# Editing an antibody against a nuclear transport factor 2 family protein

The antibody Fv covered a strand edge, an adjoining loop and a nearby helical patch on its target, a nuclear transport factor 2 family protein from the Terrabacteria group. All structures and outcomes here are computed predictions, untested by experiment.

Target: MVINDFVSAMQSKDHEALAACFAEECRLFDYCPSVVKRQNSFLFGRNAIEMYYHNKFMFGGFGMLDPRVVNERTVNFYADYNGTIIHALAQIENCTDGSCSLDDSLIRELVIRPA

Starting design: VH: QVQLQQSGADLVRPGASVKLSCTASGFSILDQYIHWVKQRPEQGLEWIGRIVAILGRTKYAPKFQDKATLTADTSSNTAYLQLSSLTSEDTAVYYCGRGGDLSSWGQGTTLTVSS VL: DIVMTQSQKLMSTSVGDRVSITCKASQIVNNELAWYQQKPGQSPKPLIYLASTRHTGVPDRFTGSGSGTDFTLTINNVQSDDLADYFCLQSVDAPYTFGAGTKLELK

Backbone model:
């Protein structure tokens, strides 16, 4: 399950492995930064995601703590923003029309929200 | 305005225990790391440990593992450092600090251990 | 444990000078390094976090630089109020560790 690869890459702070979880044409919507008075991030494409997490891991003091995979599309975790801890949910939303499969897919759309 | 208000100076006998307090205002200790630091003139600054209440998690420096106990009371917004089996080596100024990088410091508590 | 080395314990300077205080880590700490100023009888005052970001209210004559293992706090146009002890801190790996400090004094 790609959700497990995503969590593993986040735990190891490996921006290259993290980007590899995504399809080349993908979207990521991160709504958590506004909770710590930063701009939310809306990213398009694998390269944008790789750079985003490179900067967060290397320069932003960011980490994923205590991840709990709920199902093949969803993980709860705590986001550490340089000592400020927020509860967060990441959800794979590869299909928006109510019909999709995640069997062998890379992530095409991920939404991360404060919980 | 962010503040950390520490308990007043204390004079205690060897072998006793003491509980130092650090009360936060302007932020909640629920979702912020609170650190404790010991300072002696010849030993410099020594990190004792940290606590964050939302995770129920503490981390200690190995040197202080059997000496110090960190707790937090979110209802009073107060963090505590308990020191046990006091000796003259525990005579020091103790600081609390917040965040991943100790971005705010309390005023310090002077502890004197004397027979 | 990561050892933080401030090789100069004492630096003499004059008002108006430029001073560089160094801190070397025994292991890579990336940019998770902070600088503090401490005057006698006071708690440490935060100056720099994440190696190069100034805390609110810190004058721009204080700059932090470096990454990895070698870090520098630079004070431009030293003022008499800047005479203090200066410490680095790494926060990448527990136990968090401080440098032994560098005292800045007048010639």
């Amino acid at each position: 399950m790609v959700i497990n690869d995503f969590v593993s890459a986040m735990q190891s702070k490996d921006h290259e492995a993290l980007a590899a979880c995504f399809a080349e044409e993908c979207r990521l919507f991160d709504y958590c930064p506004s909770v710590v008075k930063r701009q939310n991030s809306f990213l398009f494409g694998r390269n944008a995601i790789e750079m985003y997490y490179h900067n967060k891991f290397m320069f932003g003091g960011f980490g994923m703590l205590d991840p709990r995979v709920v199902n093949e599309r969803t993980v709860n975790f705590y986001a550490d923003y340089n000592g400020t801890i927020i509860h967060a949910l990441a959800q794979i939303e590869n299909c928006t029309d109510g019909s999709c499969s995640l069997d062998d897919s890379l992530i095409r759309e991920l939404v991360i929200r404060p919980a | 305005q962010v503040q950390l208000q520490q308990s007043g100076a204390d004079l205690v006998r060897p072998g006793a225990s003491v509980k130092l307090s650090c009360t936060a205002s302007g932020f909640s200790i629920l979702d912020q790391y609170i650190h404790w630091v010991k300072q002696r003139p010849e030993q410099g600054l020594e990190w004792i440990g940290r606590i964050v209440a939302i995770l129920g998690r503490t981390k200690y420096a190995p040197k202080f593992q059997d000496k110090a106990t960190l707790t937090a009371d979110t209802s009073s917004n107060t963090a505590y450092l308990q020191l046990s089996s006091l000796t003259s080596e525990d005579t020091a100024v103790y600081y609390c600090g917040r965040g991943g990088d100790l971005s705010s410091w309390g005023q310090g508590t002077t502890l004197t251990v004397s027979s | 444990d990561i050892v933080m080395t401030q090789s100069q314990k004492l630096m003499s300077t004059s008002v108006g000078d430029r001073v560089s205080i160094t801190c070397k880590a025994s292991q890579i700490v990336n940019n998770e390094l902070a600088w503090y100023q401490q005057k006698p009888g006071q708690s440490p005052k935060p100056l720099i976090y994440l190696a190069s970001t100034r805390h609110t209210g810190v004058p721009d004559r204080f700059t932090g630089s470096g990454s990895g293992t070698d870090f520098t706090l630079t004070i431009n146009n030293v003022q008499s109020d800047d005479l203090a002890d200066y410490f680095c801190l790494q926060s990448v790996d527990a136990p968090y560790t401080f440098g032994a400090g560098t005292k800045l004094e007048l010639k």

H: and L: mark the antibody's heavy and light chains, each numbered sequentially; unprefixed residues belong to the target.

## Step 1: H:D31N/H:Q32V

In CDR-H1, H:D31 formed a backbone hydrogen bond with I85, and H:Q32 hydrogen-bonded to T84. The variant outperformed the starting design in silico and was kept. H:N31 added a second bond to the I85 backbone, H:V32 packed against T84, and H:L55 gained contact with I85. Unlike aspartate, asparagine can donate a side-chain hydrogen bond, which may suit this strand, though neither edit was tested alone.

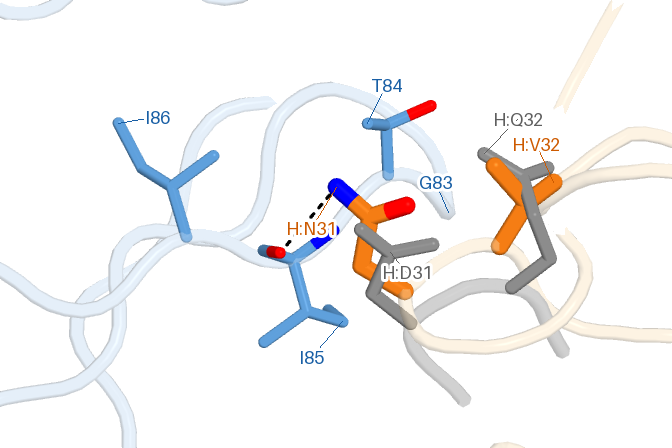
H:D31N/H:Q32V beside T84 and I85, with old side chains gray, new ones orange and target residues blue. Each close-up shows one of several predicted models, with close polar atoms joined by dashes; a bond that most other predictions lack is treated as absent in the text.

## Step 2: H:R98Q/H:G100L

In CDR-H3, H:R98 grazed T84, while H:G100 bonded backbone to backbone with N82. This pair greatly underperformed the best design so far in silico. No reliable pose emerged; leucine may have crowded the target's loop.

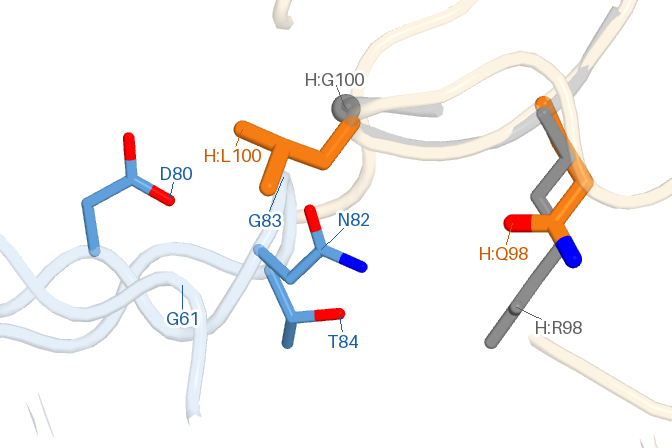
H:R98Q/H:G100L near N82, G83 and T84, overlaid on the earlier pose.

## Step 3: H:S103D/L:N31H

H:S103 had no lasting target contact, and L:N31, in CDR-L1, hydrogen-bonded to the M58 backbone. Outperforming in silico, the variant became the best design so far. L:H31 lay against M58 and F59, H:D103 stayed clear of the target, and H:D101 lost its bond to N82. Histidine's ring plausibly suited the hydrophobic helical patch, although the aspartate may have helped indirectly.

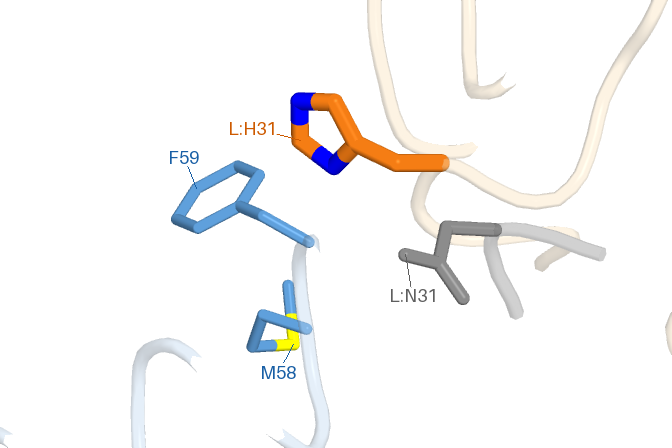
L:N31H beside M58 and F59.

## Step 4: H:G100S/L:H31I

H:G100 held the N82 backbone, and L:H31 rested on M58 and F59. In silico, the edits underperformed by a wide margin. Both replacements kept those contacts, and serine added a bond to the G83 backbone. H:D101 regained its bond to N82, while L:N30 left M58. These contacts did not explain so large a drop.

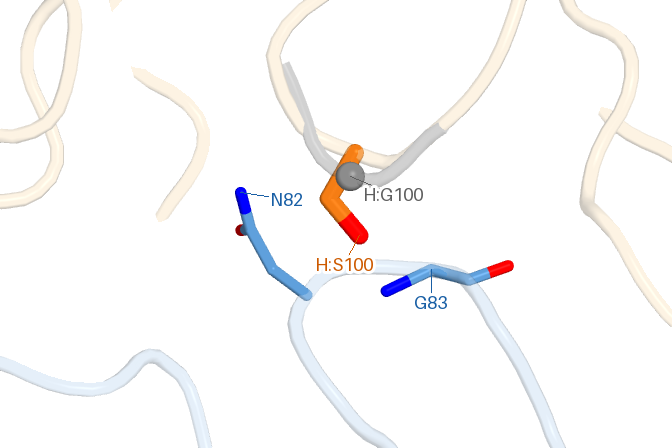
H:G100S beside N82 and G83.

## Step 5: H:Y33S/H:L55F

H:Y33 bonded to G83 through its backbone and packed against G83 and I85; H:L55, in CDR-H2, touched Y78. The result underperformed severely in silico and could not be placed with confidence. Losing the tyrosine ring, or forcing phenylalanine against Y78, may have spoiled the hydrophobic fit.

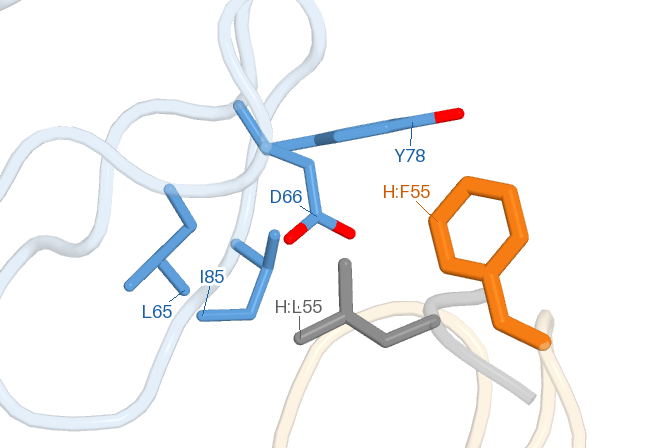
H:L55F near Y78 and I85, overlaid on the earlier pose.

## Step 6: H:N31Q/H:G100E

H:N31 made two hydrogen bonds to I85, and H:G100 one to N82. Together the edits heavily underperformed in silico, leaving the pose uncertain. Glutamine may have overshot the strand, while glutamate would have brought bulk and negative charge toward D80.

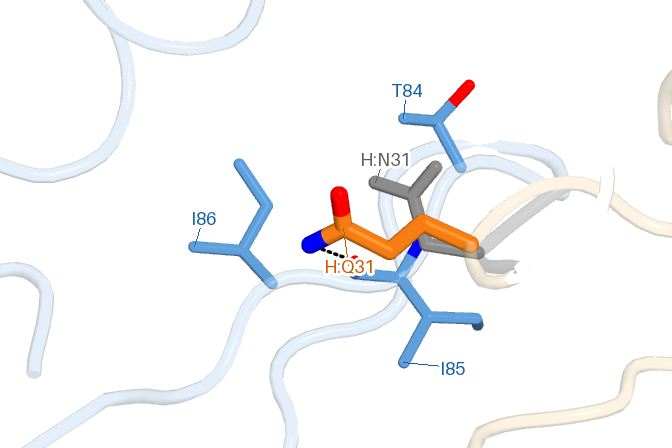
H:N31Q near T84, I85 and I86.

## Step 7: H:Y33N/H:R57Q

H:Y33 covered G83 and I85, and H:R57, in CDR-H2, formed a salt bridge with D66. This variant fell far behind, underperforming in silico with no dependable pose. Removing an aromatic surface and a complementary charge together probably cost too much, but their shares were unknown.

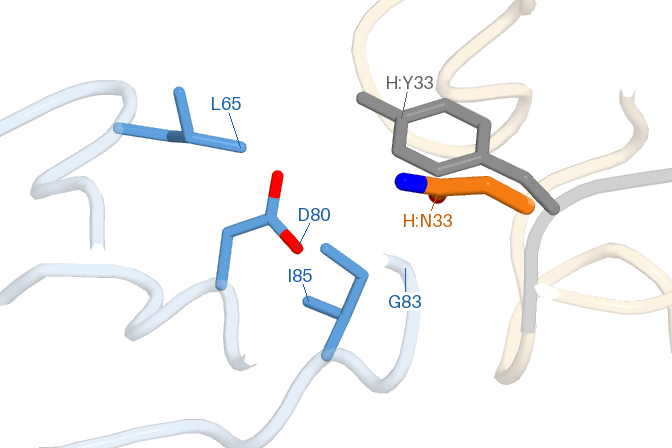
H:Y33N near G83 and I85.

## Step 8: H:G100T/H:D101Q

Next to the backbone bond from H:G100, H:D101 only brushed N82. The pair underperformed sharply in silico. Threonine kept that bond and added others to the N82 and G83 backbones, while glutamine remained peripheral. As with serine, extra bonds brought no net benefit, perhaps because this loop needed a conformation that glycine adopts most easily.

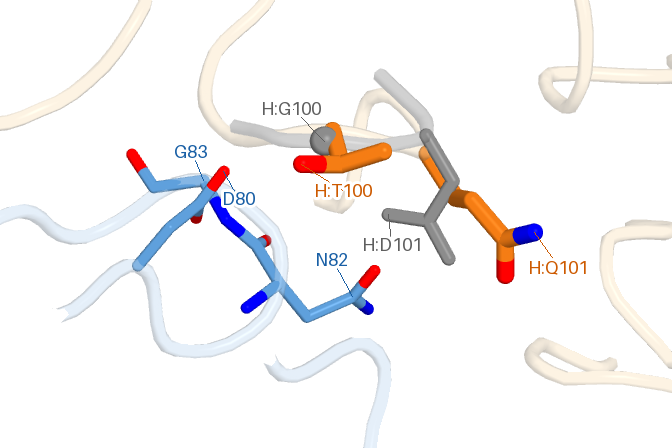
H:G100T/H:D101Q near D80, N82 and G83.

## Step 9: H:I54F/L:N30V

H:I54, in CDR-H2, nestled against Y78 and I85, and L:N30 against M58. A large loss followed: the variant underperformed in silico and had no trustworthy pose. Phenylalanine may have fitted the space less well than isoleucine, though the light-chain edit could also have been responsible.

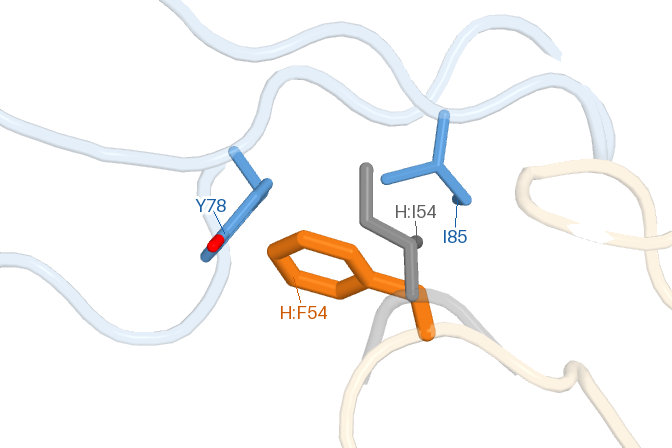
H:I54F near Y78 and I85, overlaid on the earlier pose.

## Step 10: H:G100P/H:D101S

H:G100 supplied the backbone link to N82, which H:D101 touched only faintly. In silico this design underperformed badly, and its placement was unresolved. Proline restricts the backbone and lacks an amide hydrogen, so it may have disrupted that link.

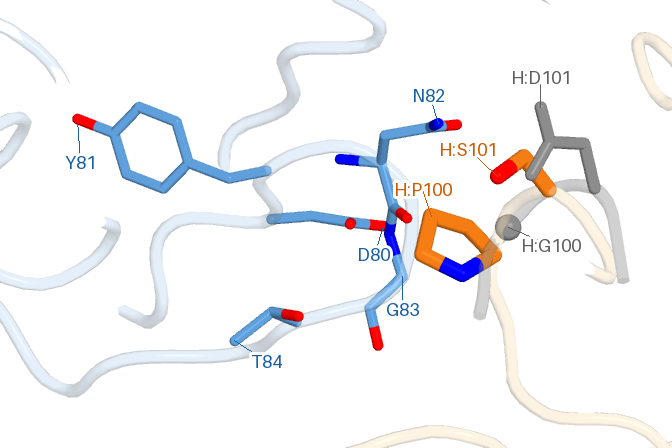
H:G100P/H:D101S near N82 and G83, overlaid on the earlier pose.

## Step 11: H:L30Y/H:D101E

H:L30, in CDR-H1, made no persistent target contact, and H:D101 sat at the fringe of N82. The variant outperformed the best design so far in silico and replaced it. Tyrosine remained off the target, glutamate still only skimmed N82, and L:N30 lost contact with M58. The contacts did not account for the gain; an effect on loop shape was possible.

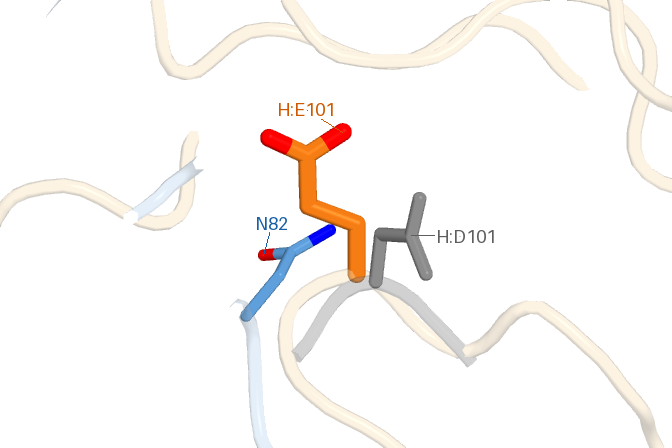
H:D101E beside N82.

## Step 12: H:G100D/L:E32M

H:G100 was bonded to N82, while L:E32, in CDR-L1, lightly touched K13. These edits underperformed dramatically in silico. Methionine reached G61 and H:E101 bonded to N82, but L:H31 lost M58. Aspartate kept the backbone bond yet sat near D80, so charge repulsion probably compounded any cost of replacing glycine.

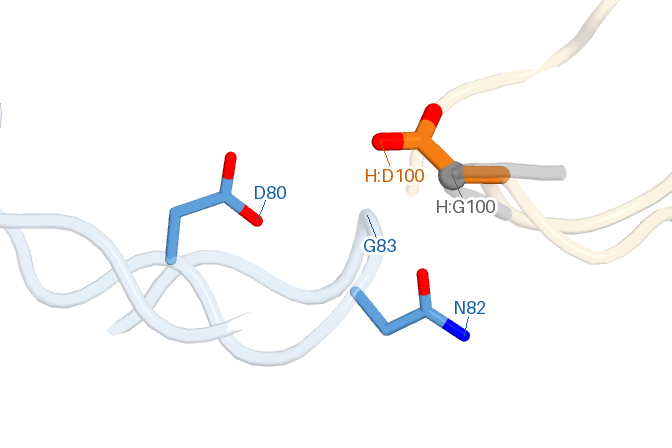
H:G100D near D80, N82 and G83.

## Step 13: H:Y33G/H:I54V

H:Y33 and H:I54 flanked I85, also touching G83 and Y78 respectively. Trimming both gave a design that underperformed steeply in silico, without a credible pose. Too little hydrophobic surface likely remained around I85, consistent with the earlier replacements of this tyrosine.

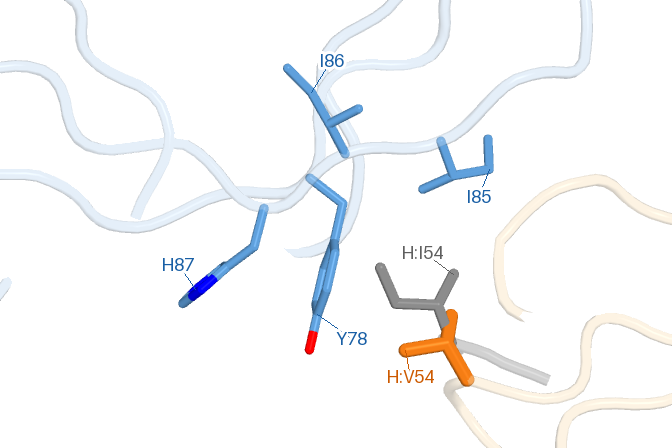
H:I54V near Y78 and I85, overlaid on the earlier pose.

## Step 14: H:N31Y/H:R98Y

H:N31 held I85 through both backbone and side chain, and H:R98 had slight contact with T84. The double tyrosine variant underperformed by a large amount in silico. H:Y31 kept only the backbone bond, and H:Y98 lost touch with the target. Asparagine's short amide may have mattered, although H:R98 could also have been supporting CDR-H3.

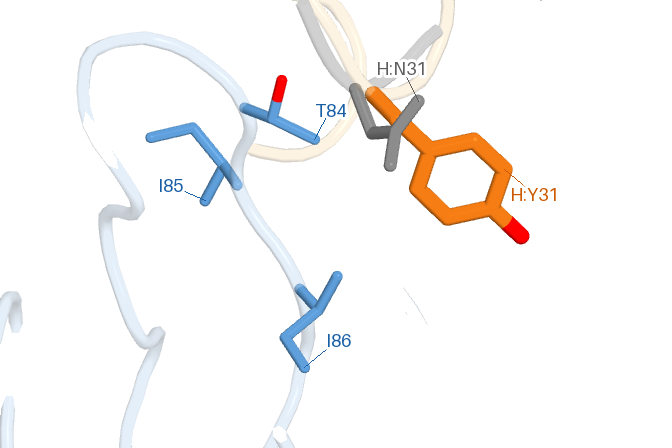
H:N31Y beside T84, I85 and I86.

## Step 15: H:G99I/L:L50T

H:G99, in CDR-H3, skirted N82 and G83, while L:L50, in CDR-L2, lay across F59, G60 and G61. The variant underperformed in silico and was dropped. Threonine retained only faint contact with F59, and isoleucine with N82. H:E101 gained a salt bridge to R38, but H:G100 lost its bond to N82, H:V32 left T84, and L:H31 left M58. Reduced packing and a displaced CDR-H3 may both have contributed.

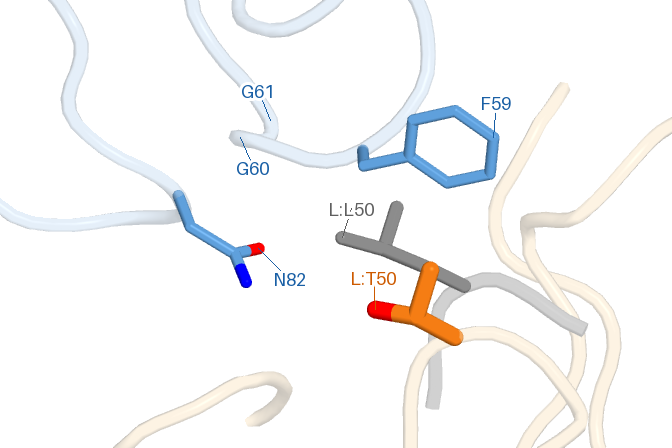
L:L50T near F59, G60 and G61.

## The resulting design

The best design overall came from step 11 and carried H:L30Y/H:D31N/H:Q32V/H:D101E/H:S103D/L:N31H. It far outperformed the starting design in silico, with a confidently predicted interface.

Final design: VH: QVQLQQSGADLVRPGASVKLSCTASGFSIYNVYIHWVKQRPEQGLEWIGRIVAILGRTKYAPKFQDKATLTADTSSNTAYLQLSSLTSEDTAVYYCGRGGELDSWGQGTTLTVSS VL: DIVMTQSQKLMSTSVGDRVSITCKASQIVNHELAWYQQKPGQSPKPLIYLASTRHTGVPDRFTGSGSGTDFTLTINNVQSDDLADYFCLQSVDAPYTFGAGTKLELK

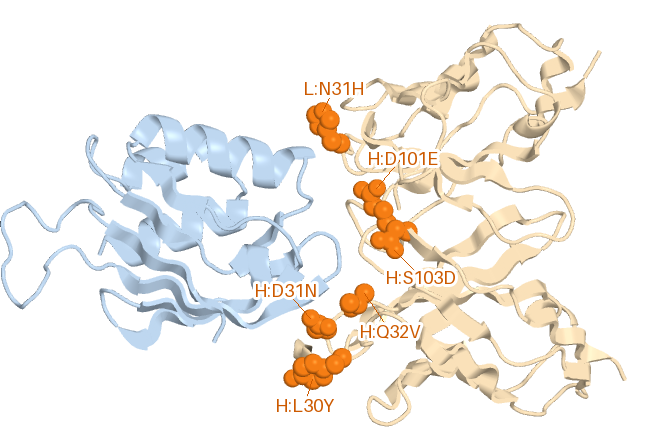
The final complex, with the target pale blue, the binder pale orange and side chains changed from the start as orange spheres.

## What this target wants from a binder

Because every edit came in a pair, single-position preferences remained inferences. The predictions favored backbone pairing with N82, G83 and I85, supplied by H:G100, H:Y33 and H:N31. Along the strand, they favored a short amide at H:31 and a compact hydrophobic residue at H:32. Around Y78 and I85, they favored keeping the H:Y33 ring and the aliphatic H:I54 and H:L55, with a positive H:R57 facing D66. On the light chain, histidine at L:31 suited M58, and leucine at L:50 covered F59 through G61.

The predictions argued against shrinking H:Y33, resizing H:I54 or enlarging H:N31. They most consistently disfavored replacing H:G100, whether with an acid near D80 or with a side chain that added hydrogen bonds.